# Single swaps in a minibinder against a bacterial four helix bundle protein

The target was a bacterial four helix bundle protein.

Target sequence: MKIEKFEDLISWQESRKLNKSIYELTNSFILKDRDLSQQIRRASVSVMANIAEGFMRFGFKERKQFYTMSRSSLSELKSHFYIVLDLKLINQSDFDLIIQQIDIVGKLLSGMIRSIARYH

Starting minibinder: MKKHTADSDPDDVIRDAFRVLDENPDVSYDDVLLKLVGILRRYRRAGRGTKKLKHGILDVIALFGLIPSADEYDLDWTDEEFDELIERYRRFR

Predicted structure:
């Protein structure tokens, strides 16, 4: 595998898949709660964008900062989905599936951050 | 990268790899990974323990968002199992 651009990162690829799932899922309730849906979409886009921006930075300190911002946006996204569940805007099965995708991205982000912290 | 031998400390090898990747934008992940695999093969031929170097190679892979933390892997793999994993992350497109 050749890692030359942010599209090559599995963390970015998984965040893209998550974002697609987020837009599909929020389509089902955006008319019921537009503000919450828009906040969820913004957080999801930020996860994806911050991975891409971090990869394109020269120097691992700046990379780590962007990856940390991505992880913060991912946490915000996860928190919003507990509100979605409590308001019964999605069922438990859909909630479990989206949380699983969020957690996959989170593990990949943590791997990038911890590797930088361990050796830099 | 500095020239490393089968006698090199694996922590020094991996820190050097990270330093090179941090300081040299023209050096690719593939070039560094190939170098590290070469050093791993020297360890094997010398009969040296490889566990620390394998962990560090996984840390390089995790740096590029390809796996979770290296700490999540069981490093009791055979040489063949580890090589298959590394080849997977060299050939993924």
């Amino acid at each position: 595998m050749k890692i030359e651009k942010f599209e090559d990162l599995i963390s970015w690829q998984e965040s893209r898949k998550l974002n697609k799932s987020i837009y599909e899922l929020t389509n089902s309730f955006i008319l019921k709660d537009r503000d919450l849906s828009q906040q969820i979409r913004r957080a999801s886009v930020s996860v994806m964008a911050n991975i891409a921006e971090g990869f394109m930075r020269f120097g691992f300190k700046e990379r780590k900062q962007f990856y940390t911002m991505s992880r913060s946006s991912l946490s915000e996204l996860k928190s919003h989905f507990y509100i979605v569940l409590d308001l019964k805007l999605i069922n438990q099965s859909d909630f479990d599936l989206i949380i699983q995708q969020i957690d996959i991205v989170g593990k990949l982000l943590s791997g990038m951050i911890r590797s930088i912290a361990r050796y830099h | 990268m500095k020239k490393h031998t089968a006698d090199s400390d694996p922590d020094d090898v991996i820190r050097d790899a990270f330093r090179v990747l941090d300081e040299n934008p023209d050096v690719s992940y593939d070039d560094v990974l190939l170098k590290l695999v070469g050093i791993l093969r020297r360890y094997r031929r010398a009969g040296r323990g490889t566990k620390k170097l394998k962990h560090g190679i996984l840390d390089v892979i995790a740096l590029f968002g390809l796996i979770p933390s290296a700490d999540e892997y069981d490093l009791d793999w055979t040489d063949e199992e580890f090589d298959e994993l590394i080849e997977r992350y060299r050939r993924f497109r």

All structures and outcomes below came from a structural model, and though plausible, they remain untested predictions.

## Trial 1: D59A

D59A gave a far better predicted binder than the starting design. In the binder's third helix, D59 had formed a salt bridge with target R118 and a hydrogen bond to target Y119. Alanine gave up both, but still lay against Y119 and kept a backbone hydrogen bond to target S115.

Nearby, binder D11 replaced binder D71 as a partner of R118, and binder R15 settled against Y119 despite approaching the like charge of R118. Binder F92 lost contact with target M1. A small nonpolar side chain may have suited the aromatic ring better than a carboxylate, which is costly to strip of water. This design became the running best.

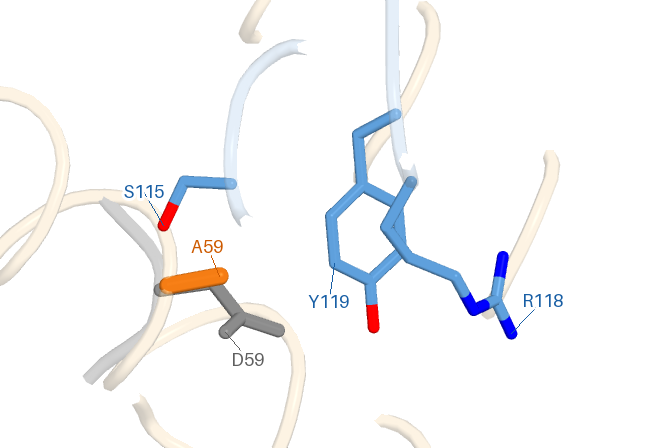
D59A beside target S115, R118 and Y119, with the old side chain gray, the new one orange and target residues blue. In every panel, a dashed line is a polar contact in that particular model; the text follows the consensus of the predictions, so the two can differ.

## Trial 2: S69G

S69G was computed to be strongly unfavorable and was dropped. Both residues at this binder loop position only grazed target K107, G111 and R114, so direct contacts explained little, although binder H55 lost its packing against target Y119. Glycine may have made the loop too flexible.

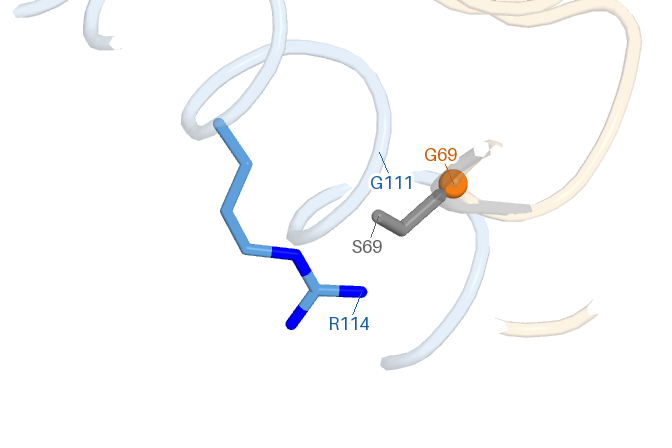
S69G near target G111 and R114.

## Trial 3: R91Y

Predicted binding was essentially unchanged by R91Y, and the running best stood. Near the binder's C terminus, arginine and tyrosine alike merely brushed target M1. Binder Y29 lost contact with target I3, at no evident cost.

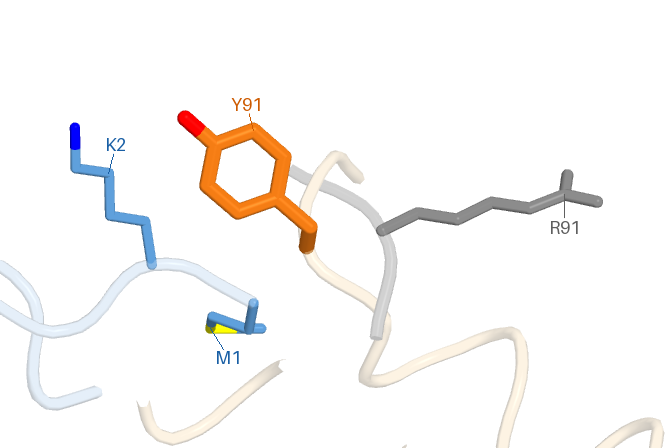
R91Y near target M1 and K2.

## Trial 4: D30Y

D30Y was computed to be neutral and was not kept. D30, in the binder's second helix, had scarcely reached target M1. Tyrosine lay against target M1 and K2 and hydrogen-bonded to the M1 backbone, while binder F92 also engaged M1. Extra contacts with a probably mobile chain end seemed to be worth little.

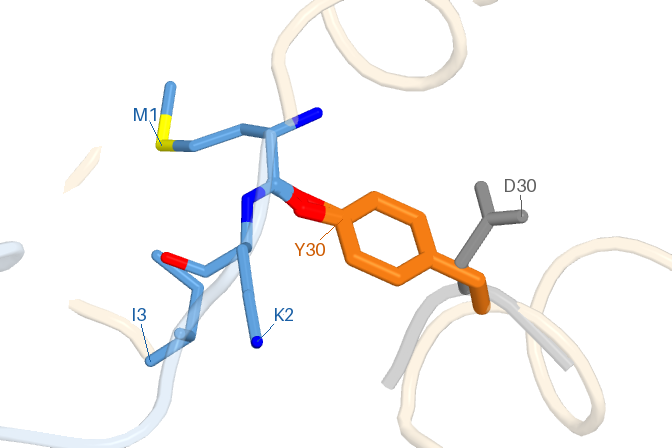
D30Y beside target M1, K2 and I3.

## Trial 5: P68E

With P68E, the design was a much poorer predicted binder than the running best. The binder's loop proline had rested against target K107, whereas glutamate only skimmed K107 and L108, forming no salt bridge. Binder D11 and H55 also lost their bonds to target R118 and Y119, respectively. Proline probably supplied both a contact surface and a rigid loop.

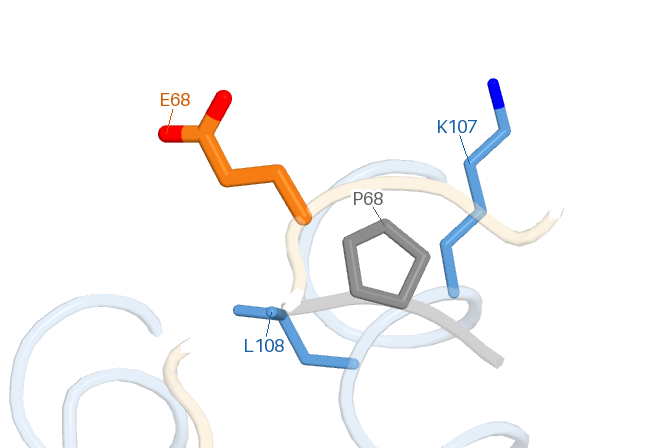
P68E near target K107 and L108.

## Trial 6: L21R

L21R was computed to be highly unfavorable. Leucine in the binder's first helix had packed against target F60; with arginine, the complex could not be modelled reliably, so no new contacts could be described. A long, charged side chain presumably suited this hydrophobic spot badly, and leucine stayed.

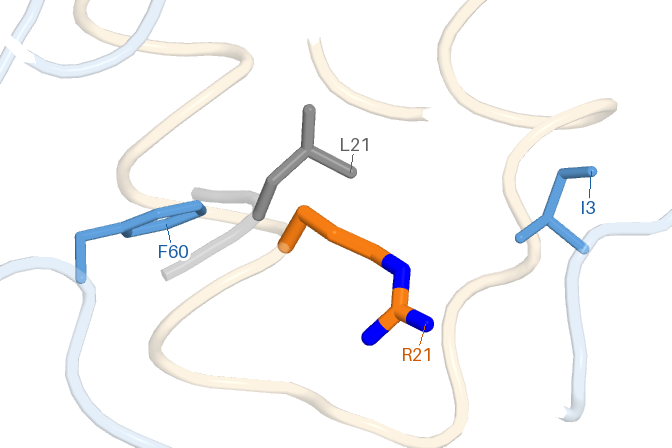
L21R with target I3 and F60.

## Trial 7: D71Q

D71Q made a poorer predicted binder and was set aside. The binder's loop aspartate had formed a salt bridge with target R114, but neutral glutamine made only glancing contact with R114 and R118. Binder H55 also let go of target Y119. Negative charge appeared useful beside these arginines.

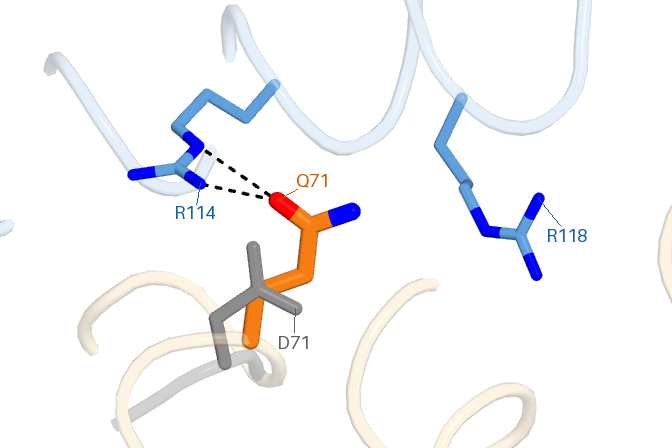
D71Q near target R114 and R118.

## Trial 8: D30N

D30N left predicted binding about level with the running best and was not adopted. Asparagine lightly touched target M1 and K2, and binder S69 gained a hydrogen bond to target R114. Taken with the tyrosine result, this suggested that binder position 30 needed neither its charge nor a particular size.

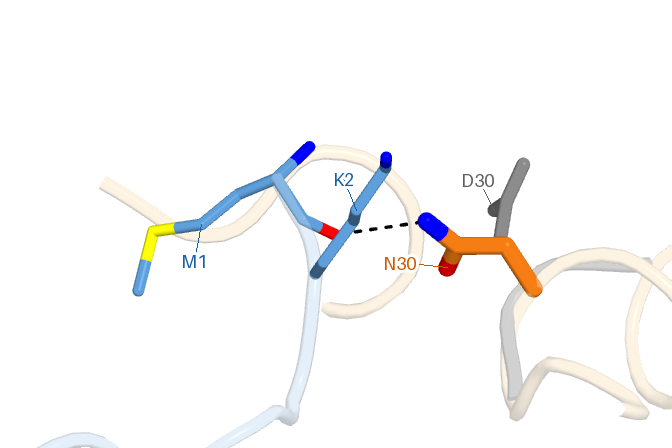
D30N near target M1 and K2.

## Trial 9: A62F

The A62F variant was a far poorer predicted binder and was discarded. In the binder's third helix, alanine had sat against target G111. Phenylalanine also reached target L108 and M112, but the binder shifted, breaking the backbone hydrogen bond from its A59 to target S115.

New bonds, including a salt bridge from binder D71 to target K107, did not compensate. Glycine lets a partner helix approach closely, and the bulky ring probably prevented that fit.

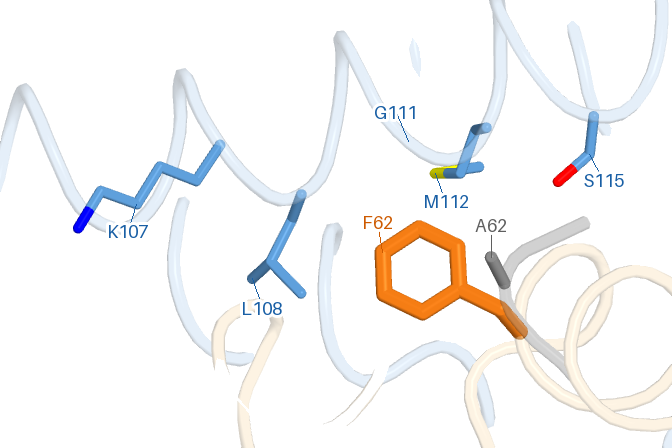
A62F among target K107, L108, G111, M112 and S115.

## Trial 10: R93V

R93V was computed to make little difference, so the running best was retained. The binder's terminal arginine had hydrogen-bonded to the backbone of target D8, while valine made no lasting target contact. That peripheral bond appeared dispensable.

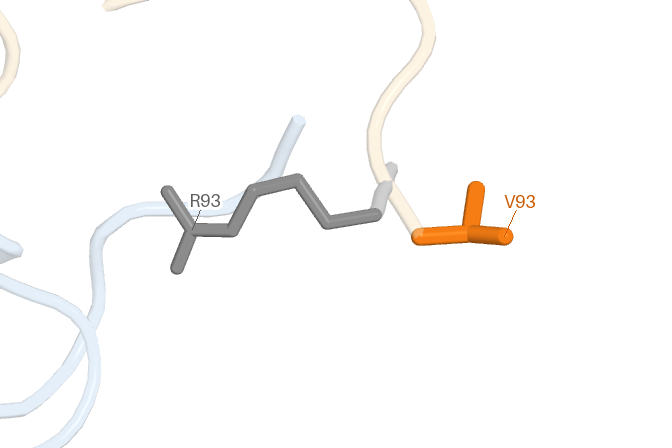
R93V, with the old binder laid onto the new pose and no target residue close enough to draw.

## Trial 11: L63A

Trimming the binder with L63A was computed to be very unfavorable. Leucine in the third helix had nestled against target F60 and I116, which alanine could hardly reach. Binder F64 gained contact with F60, but binder F18 left target S115 and the salt bridge from binder D11 to target R118 disappeared. The swap probably left a hydrophobic cavity, and it was rejected.

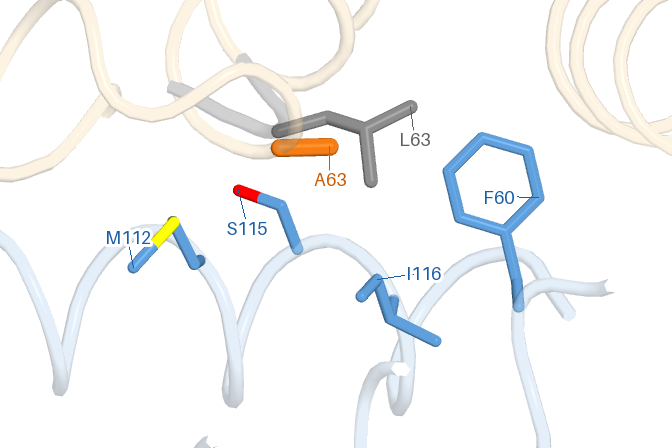
L63A near target F60, M112, S115 and I116.

## Trial 12: D11Q

D11Q yielded a poorer predicted binder and was not carried forward. Aspartate in the binder's first helix had paired with target R118; glutamine lay against target Y119 instead. The salt bridge from binder D71 to target R114 also vanished. Uncharged contact apparently could not replace the ion pair.

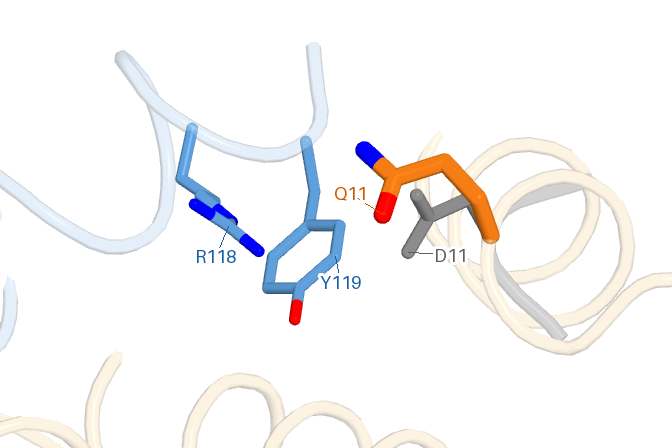
D11Q beside target R118 and Y119.

## Trial 13: G56Q

G56Q proved a much poorer predicted binder, and glycine was kept. In the binder's third helix, G56 had only just met target Y119. Glutamine pressed against the ring, while binder R15 lost its contact there and binder D71 replaced D11 as the partner of target R118. The added side chain may have crowded the space around Y119.

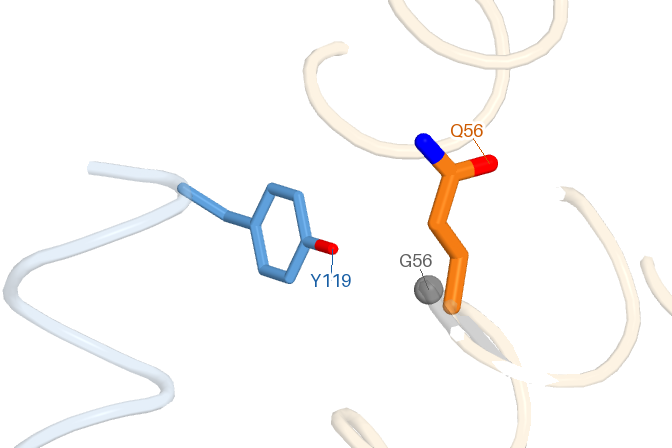
G56Q beside target Y119.

## Trial 14: L66E

The computed effect of L66E was strongly unfavorable. The binder's loop leucine had covered target M1, I3 and I10, and glutamate retained only I10. Despite new hydrogen bonds elsewhere, the salt bridge from binder D11 to target R118 was lost. A carboxylate was probably a poor match for this nonpolar patch, and the running best stood.

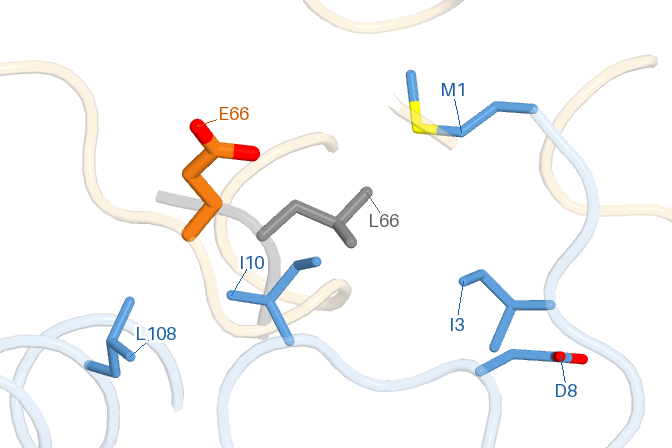
L66E among target M1, I3, D8, I10 and L108.

## Trial 15: R88L

R88L was computed to be unfavorable and was left out. Neither residue at this position in the binder's fourth helix made sustained contact with the target, so the contacts did not explain the result. An effect on the binder's own fold was possible.

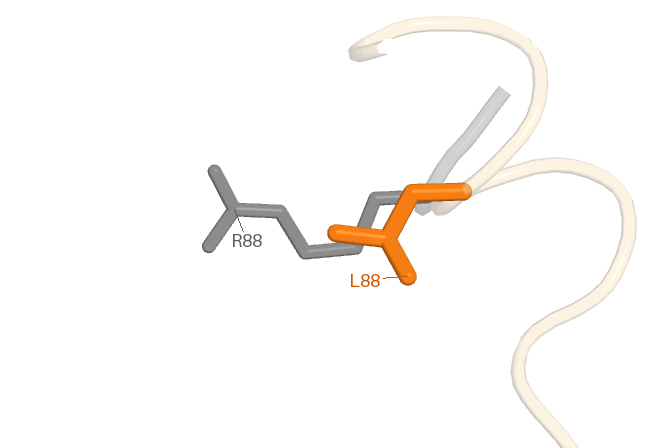
R88L, with no target residue close enough to draw.

## Trial 16: I14L

I14L produced a far poorer predicted binder and was dropped. Both isomers in the binder's first helix lay against target Y119. With leucine, however, binder R15 lost that ring and binder D11 lost target R118, though binder D22 gained a hydrogen bond to target H120. Moving the side chain's branch point may have disturbed a closely fitted cluster.

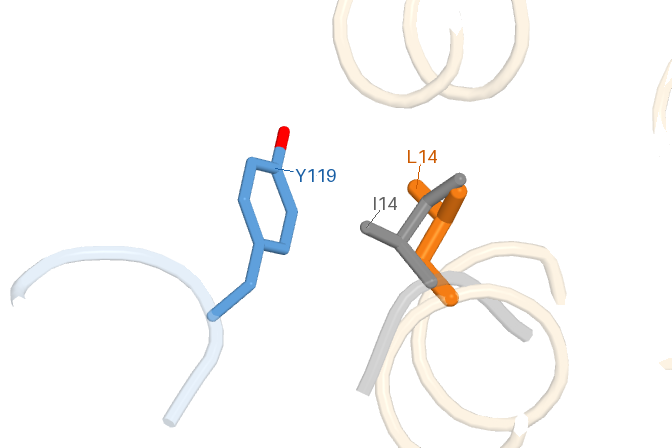
I14L beside target Y119.

## Trial 17: Y29E

Y29E was a poorer predicted binder than the running best, which stayed in place. Tyrosine in the binder's second helix had leaned on target M1 and I3, whereas glutamate made only faint contact. Binder F64 also parted from target F55. The ring probably provided hydrophobic cover that a charged side chain could not.

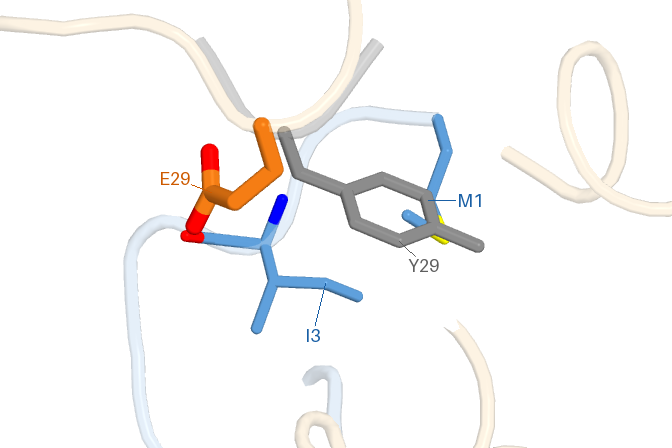
Y29E near target M1 and I3.

## Trial 18: D11E

D11E was computed to be favorable and became the running best. Like aspartate, glutamate in the binder's first helix formed a salt bridge with target R118, so the contacts alone did not explain the gain. Its extra methylene may have allowed a more comfortable geometry. Since the similarly sized glutamine had fared worse, length seemed to help only when the charge was preserved.

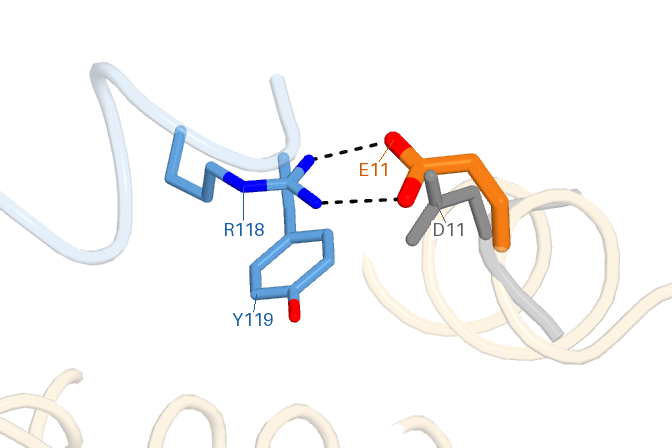
D11E beside target R118 and Y119.

## The final design

The best design overall carried D11E+D59A. It was a far better predicted binder than the start, with a confidently modelled interface.

Final sequence: MKKHTADSDPEDVIRDAFRVLDENPDVSYDDVLLKLVGILRRYRRAGRGTKKLKHGILAVIALFGLIPSADEYDLDWTDEEFDELIERYRRFR

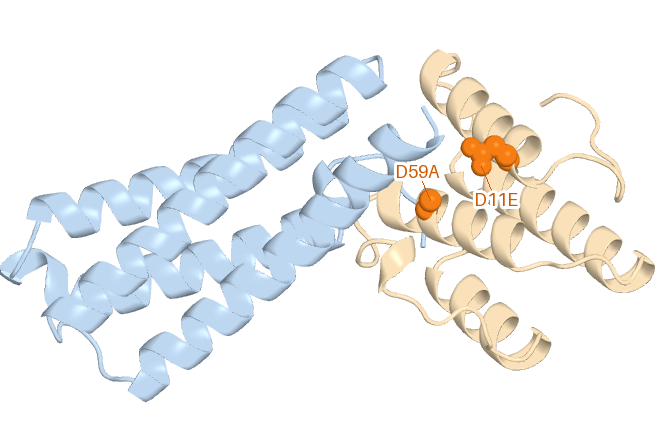
The final complex, with the target pale blue, the binder pale orange and the side chains that differ from the start as orange spheres.

## What the target wanted

The predictions favored hydrophobic cover over two target patches. Binder F18, L21 and L63 gathered around target F60, while binder Y29, F64 and L66 covered the region around target I3. Introducing charge at 21, 29 or 66, or shrinking 63, weakened predicted binding.

Near target G111 and Y119, the predictions favored small binder residues: glycine at 56 and alanine at 59 and 62. Isoleucine was preferred to leucine at 14. In the binder's loop, G65 made backbone hydrogen bonds to target I10 and S11, and P68 and S69 were best left in place.

Acidic side chains were favored facing the target's arginines, with glutamate at binder position 11 and aspartate at 71, but not at 59 against Y119. Binder positions 30, 91 and 93 tolerated the swaps tried, whereas R88 was better kept despite lacking steady target contact. Added contacts alone were a poor guide, and the predictions weighed against bulk where the two proteins already fitted closely.